Fitting a minibinder to a helical face of chorismate mutase

This site on chorismate mutase from Eubacteriaceae poses a problem of mixed chemistry. Nonpolar side chains lie among charged ones, many of them acidic, and a binder that covers the greasy patches also takes water away from the charges beside them.

The target sequence is: MSELDLSEIREEIDRIDRQMIALFQKRLDCVCDVARYKHANGLPIFDETREKAVIAKRQAQVEPEIKAAVGQFMQAVMDTCKLVEADVIDQLEKFH

The starting binder, a helical protein of 79 residues, is: MNERIREIIEEIRALLEEAAREVSPDDPKFQVLNQLFDSLQREFAENIDSDDPLIKRIILARAEFILENAEIFDRRIKQ

Every structure and outcome here is a prediction, with no measured affinity behind it. Each mutant is built on, and compared with, the best design so far, called the incumbent.

The binder carrying Lys29Arg and Arg62Phe is predicted to fall far short of the incumbent. Originally, Lys29 on the binder's second helix lies against target Leu83 and Ala86 and pairs with Asp87, while Arg62 on its third helix rests on target Gln75 and pairs with Asp79. The mutant has no reliable bound model. Phenylalanine cannot replace a salt bridge, which may be the trouble, but this pair does not separate the two substitutions.

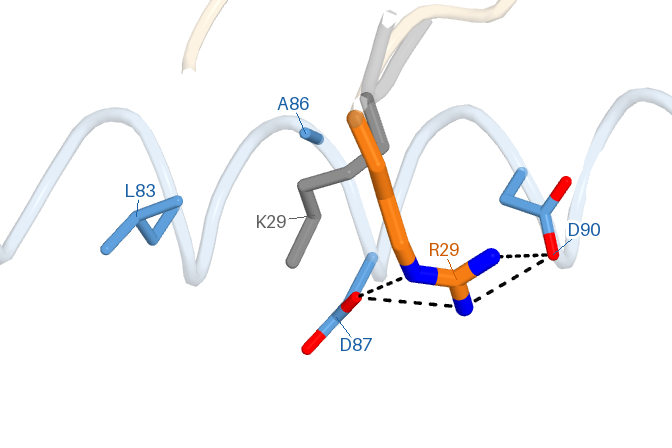
Lys29Arg, with the old side chain in gray, the new one in orange, and target Leu83, Ala86, Asp87 and Asp90 in blue. Dashes in these pictures mark polar contacts in a single prediction; the discussion ignores those that don't recur across predictions.

The Pro28Ala and Gln35Gly variant is about equal to the incumbent in predicted binding, and is set aside. Both positions lie in the second helix. Alanine keeps proline's contacts with target Ala86 and Ile89 but not Asp90. Glycine only grazes target Phe46, where glutamine met Phe46 and Glu48 and hydrogen-bonded to Lys82.

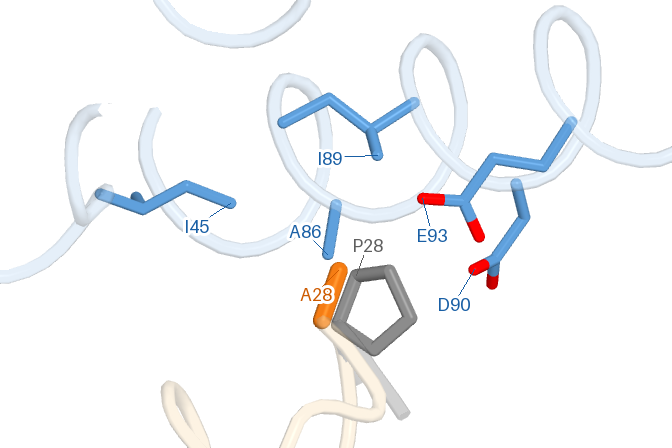
Pro28Ala beside target Ala86, Ile89 and Asp90.

Incorporating Gln35Gly alone is expected to leave affinity about the same. The glutamine's contacts disappear again, while binder Leu36 now reaches target Phe46. Either that contact compensates or Gln35 contributes little, and the incumbent stands.

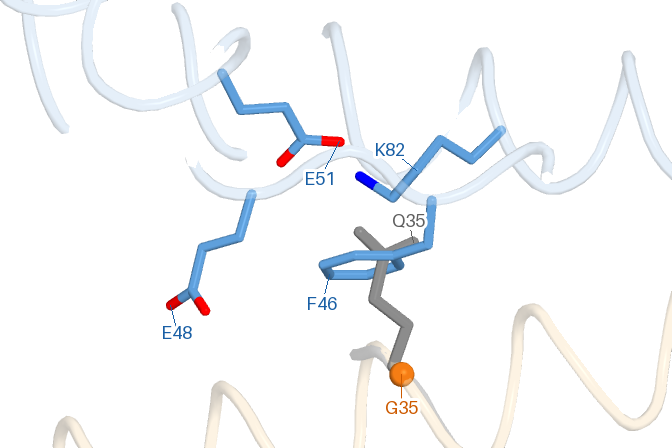
Gln35Gly beside target Phe46, Glu48 and Lys82.

With Asp27Ala and Phe65Asp, the binder roughly matches the incumbent in modelled binding, and neither change is kept. Alanine removes a negative charge from a binder loop near target Asp90, while aspartate on the third helix gives up phenylalanine's contact with target Leu83. Neither new residue holds a steady contact. Relieved repulsion may offset lost packing, or both may matter little.

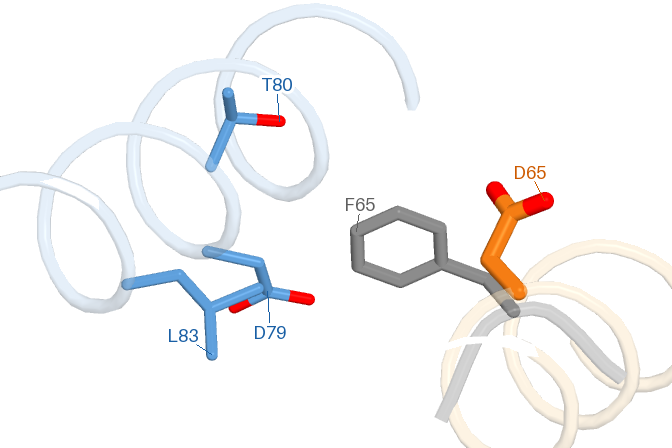
Phe65Asp beside target Asp79, Thr80 and Leu83.

The Pro28Asn variant is predicted to bind much as the incumbent does, so proline stays. Asparagine retains target Ala86 and Ile89, adds Ile45, and hydrogen-bonds to Asp90 and Glu93, while binder Asp27 no longer sits close to Asp90. New hydrogen bonds replace bonds to water, which may explain why a richer interface brings no clear gain.

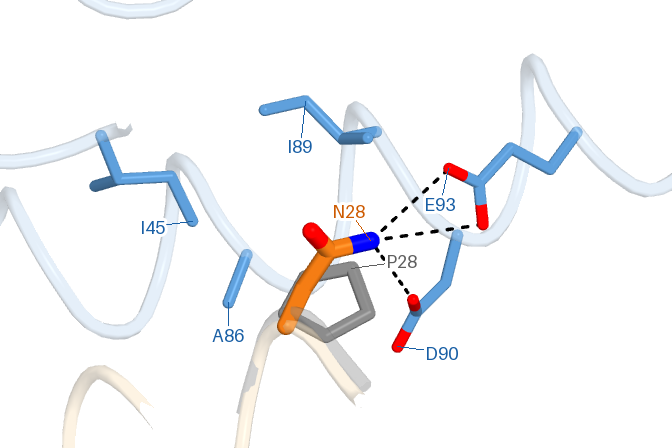
Pro28Asn beside target Ile45, Ala86, Ile89, Asp90 and Glu93.

Introducing Lys29Arg and Arg57Ala makes little difference to computed affinity, and the incumbent remains. Arg29 preserves the salt bridge to target Asp87 and the contact with Leu83, though not Ala86. Position 57, on the third helix, has no steady contact either way. Arginine thus seems tolerable at 29, pointing suspicion for the first mutant toward Arg62Phe.

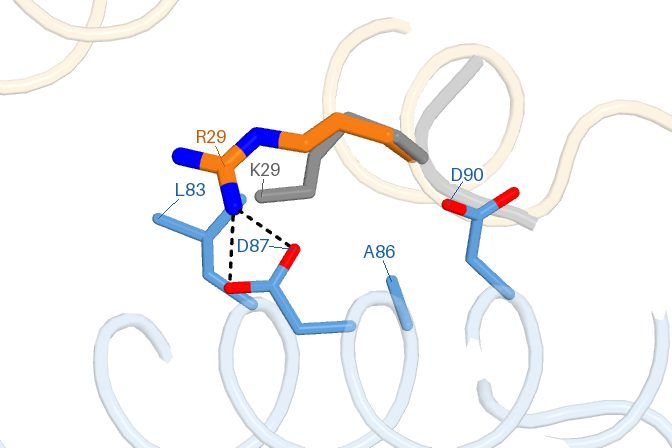
Lys29Arg beside target Leu83, Ala86, Asp87 and Asp90.

The binder carrying Leu54Gln is predicted to outperform the incumbent and takes its place. Neither leucine nor glutamine at this third-helix position keeps steady contact with the target, so the contacts do not explain the gain.

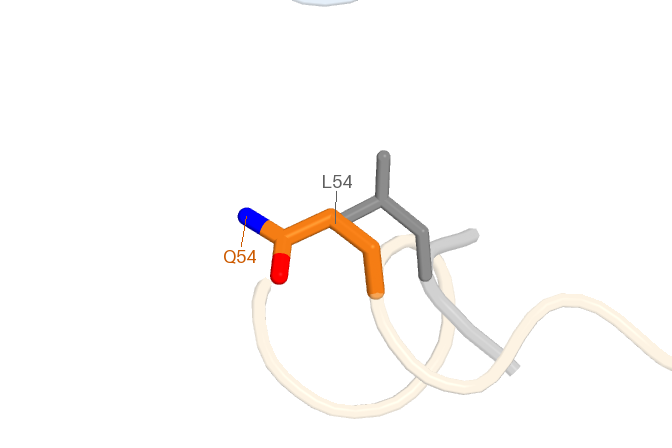
Leu54Gln, with no target residue near enough to draw.

The Asp27Met and Lys29Ser variant is level with the new incumbent in predicted binding and is not adopted. Methionine lies against target Asp90, where aspartate presented a like charge. Ser29 hydrogen-bonds to Asp90 through both backbone and side chain, but gives up lysine's packing and its salt bridge to target Asp87. Binder Leu33 also gains target Leu83, and binder Arg76 pairs with Asp90. These gains and losses plausibly cancel.

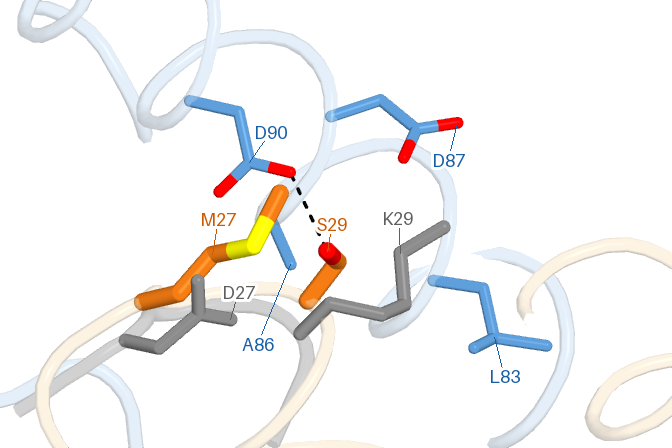
Lys29Ser and Asp27Met beside target Leu83, Ala86, Asp87 and Asp90.

Incorporating Val32Trp and Leu36Asp is expected to reduce affinity sharply. On the second helix, Val32 fits against target Ile45, Lys82 and Leu83, and Leu36 against target Asp79 and Leu83. The mutant cannot be placed with confidence. Tryptophan may be too bulky, and aspartate would put a negative charge beside Asp79, but either or both could be responsible.

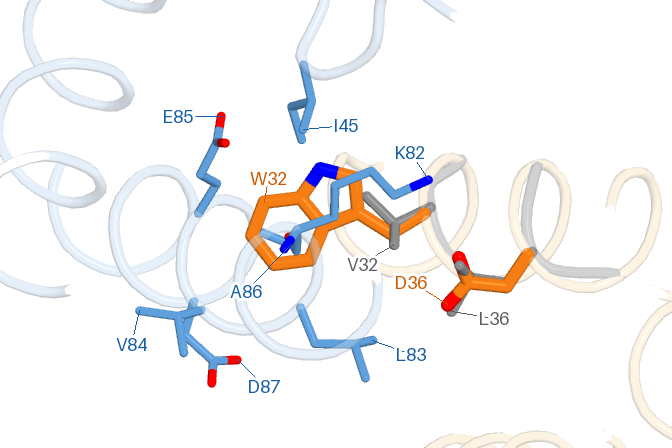
Val32Trp and Leu36Asp laid onto the earlier design's pose, beside target Ile45, Lys82, Leu83 and Ala86.

With Asp27Met and Pro28Ala, the binder surpasses the incumbent in modelled binding, and both are carried forward. Met27 again trades repulsion for contact with target Asp90. Ala28 keeps target Ala86 and Ile89, and the backbones of binder residues 28 and 29 now hydrogen-bond to Asp90. Binder Leu33 and Phe65 also gain target Leu83 and Thr80, respectively. Unlike proline, alanine has an amide hydrogen to offer a carboxylate. Neither substitution improved the design with its earlier partner, so they may cooperate, one removing a repelling charge and the other supplying a donor.

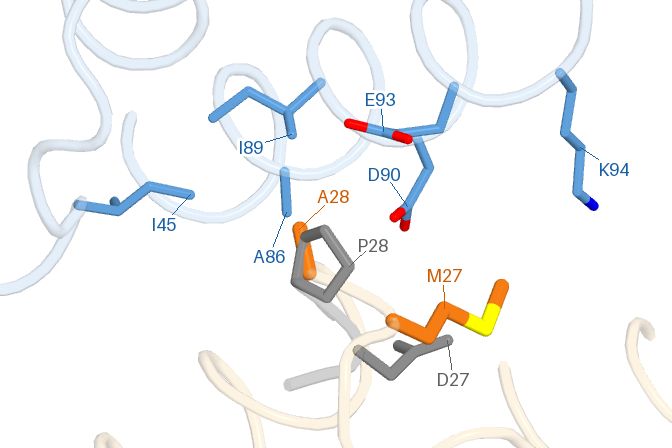
Pro28Ala and Asp27Met beside target Ala86, Ile89 and Asp90.

The Ile58Val and Arg76Lys variant is essentially no different from the incumbent in predicted binding and is dropped. Both are conservative changes on the third helix. Valine still reaches target Gln72, and lysine loses only arginine's glancing touch on target Asp87.

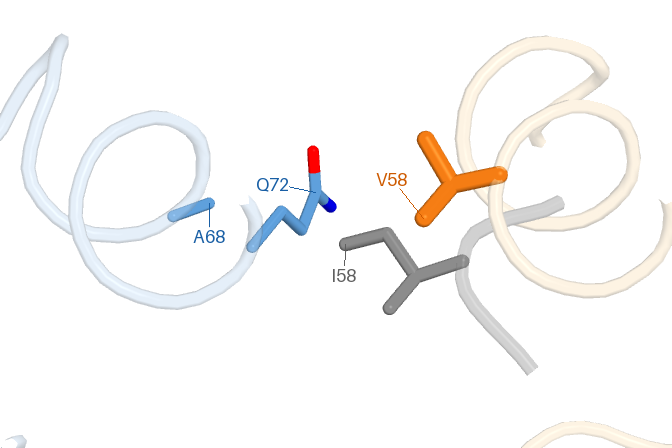
Ile58Val beside target Ala68 and Gln72.

Introducing Phe37Leu is predicted to boost affinity, and this mutant becomes the incumbent. Position 37 is on the second helix, but neither side chain steadily meets the target. An effect within the binder's own fold is possible, though the contacts offer no explanation.

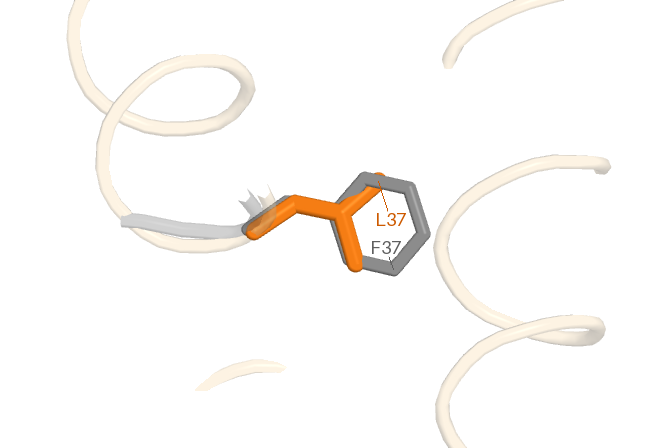
Phe37Leu, with no target residue near enough to draw.

The binder carrying Arg62His is predicted to underperform the incumbent. Histidine hydrogen-bonds to target Asp79 but loses arginine's salt bridge there and its contact with Gln75. Binder Phe65 leaves target Thr80, while binder Gln31 and Val32 pick up target Phe46. Shorter and mostly uncharged, histidine seems a poorer partner for Asp79, consistent with the earlier suspicion about phenylalanine.

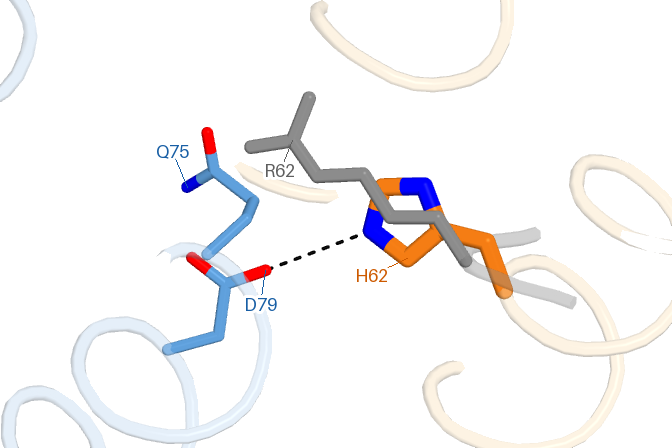
Arg62His beside target Gln75 and Asp79.

The Ala28Pro variant is modelled as a far weaker binder than the incumbent. Proline touches target Ile45, Ala86 and Ile89, but the backbone bonds from binder residues 28 and 29 to target Asp90 vanish, as does Met27's contact there. New hydrogen bonds from binder Gln35 to target Glu48 and Lys82 do not rescue it. This reversal isolates position 28: alanine matters in this background, probably because it lets the start of the helix receive Asp90.

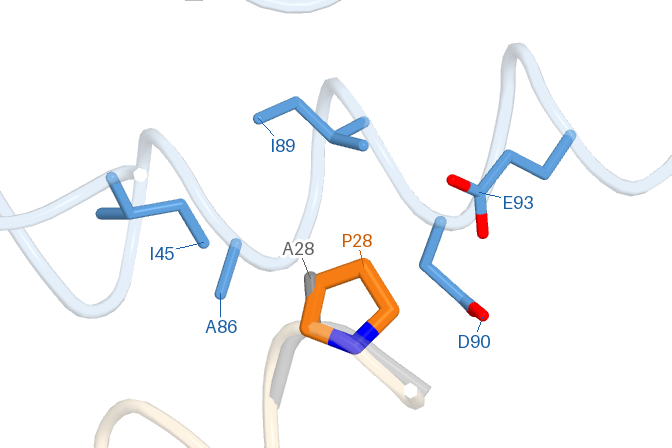
Ala28Pro beside target Ile45, Ala86, Ile89 and Asp90.

Incorporating Lys29His and Phe65Gln is expected to raise affinity, and both join the incumbent. Histidine keeps target Leu83 and the backbone bond to Asp90, loses Ala86, and meets Asp87 with a hydrogen bond instead of a salt bridge. Where phenylalanine lay across target Asp79, Thr80 and Leu83, glutamine touches Ala76 and hydrogen-bonds to Thr80. An amide may suit this partly polar patch, but the credit cannot be divided.

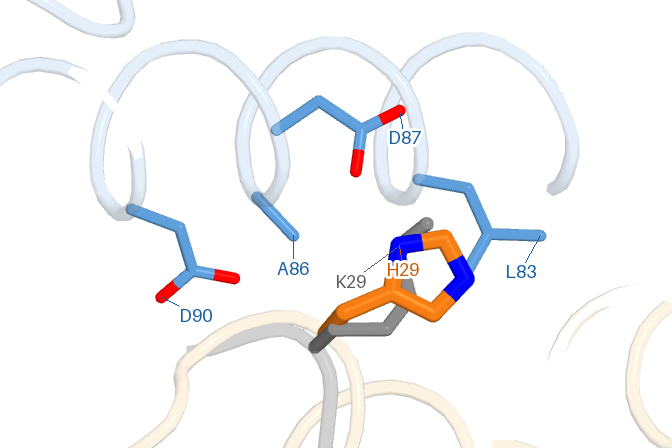
Lys29His beside target Leu83, Ala86, Asp87 and Asp90.

With Leu36Phe and Ala61Lys, the binder trails the incumbent in predicted binding. Phenylalanine keeps target Asp79 and Leu83 but exchanges Phe46 for Lys82, and binder Gln65 loses its bond to target Thr80. Position 61, on the third helix, only brushes target Gln72 before and after. The larger ring may unsettle the fit, although a cost from lysine cannot be excluded.

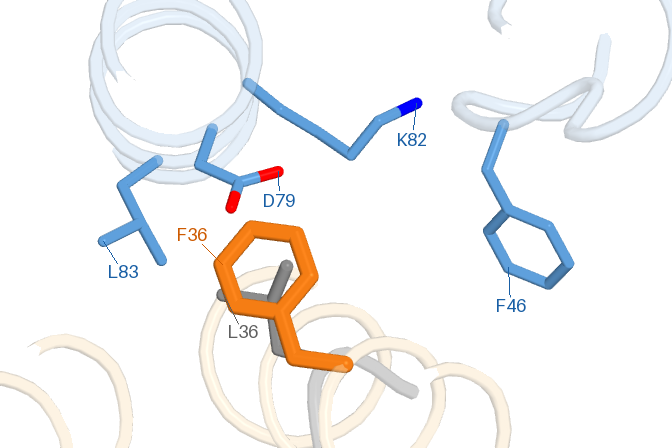
Leu36Phe beside target Phe46, Asp79, Lys82 and Leu83.

The Leu36Arg variant is predicted to be a much weaker binder than the incumbent. Leucine nestles among target Phe46, Asp79 and Leu83, whereas arginine yields no dependable complex. Despite the nearby aspartate, a long charged side chain apparently does not suit a space shared with nonpolar neighbours.

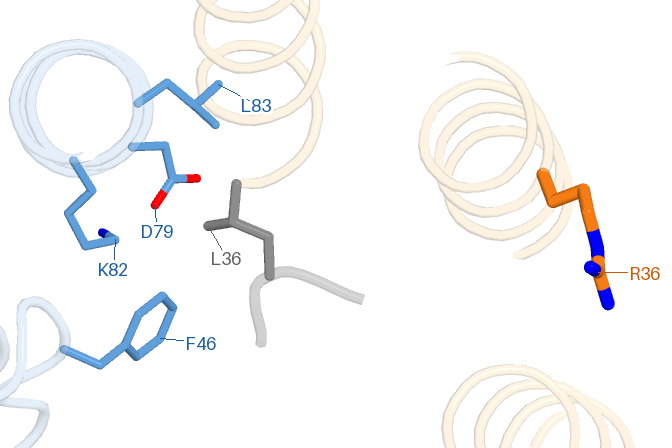
Leu36Arg laid onto the earlier design's pose, beside target Phe46, Asp79, Lys82 and Leu83.

The best design overall carries Asp27Met, Pro28Ala, Lys29His, Phe37Leu, Leu54Gln and Phe65Gln. It is predicted to bind far better than the starting binder, and its interface is modelled with confidence.

Its sequence is: MNERIREIIEEIRALLEEAAREVSPDMAHFQVLNQLLDSLQREFAENIDSDDPQIKRIILARAEQILENAEIFDRRIKQ

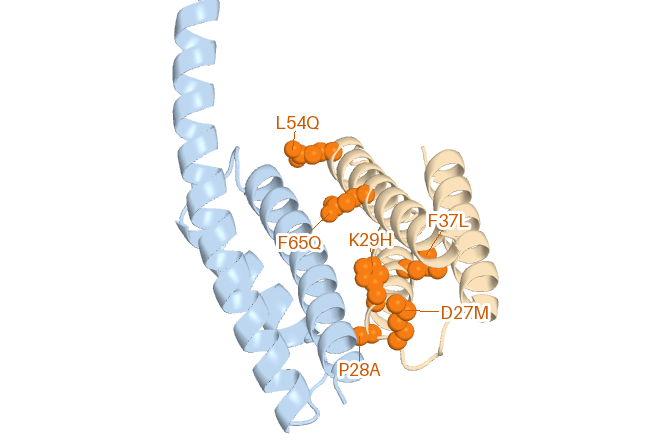
The whole final complex, with the target in pale blue, the binder in pale orange, and side chains that differ from the start as orange spheres.

Against this target, the predictions favor a nonpolar centre of modest size, with binder Val32, Leu33 and Leu36 gathered around target Leu83 and extending toward Ile45 and Phe46. Around it, they favor partners for the target's aspartates: binder Arg62 for Asp79, a hydrogen-bond donor or positive charge at 29 for Asp87, and free backbone amides at 28 and 29, next to an uncharged Met27, for Asp90. Glutamine at binder position 65 does well alongside His29, and position 35 appears forgiving. Leu37 and Gln54 help in the predictions without steady target contact, so positions outside the interface deserve attention too.

The predictions argue against charge at binder position 36, against giving up the salt bridge at 62, and against proline at 28 once the backbone engages target Asp90. Large aromatic residues at 32 or 36 also look risky, though each appears only together with another substitution.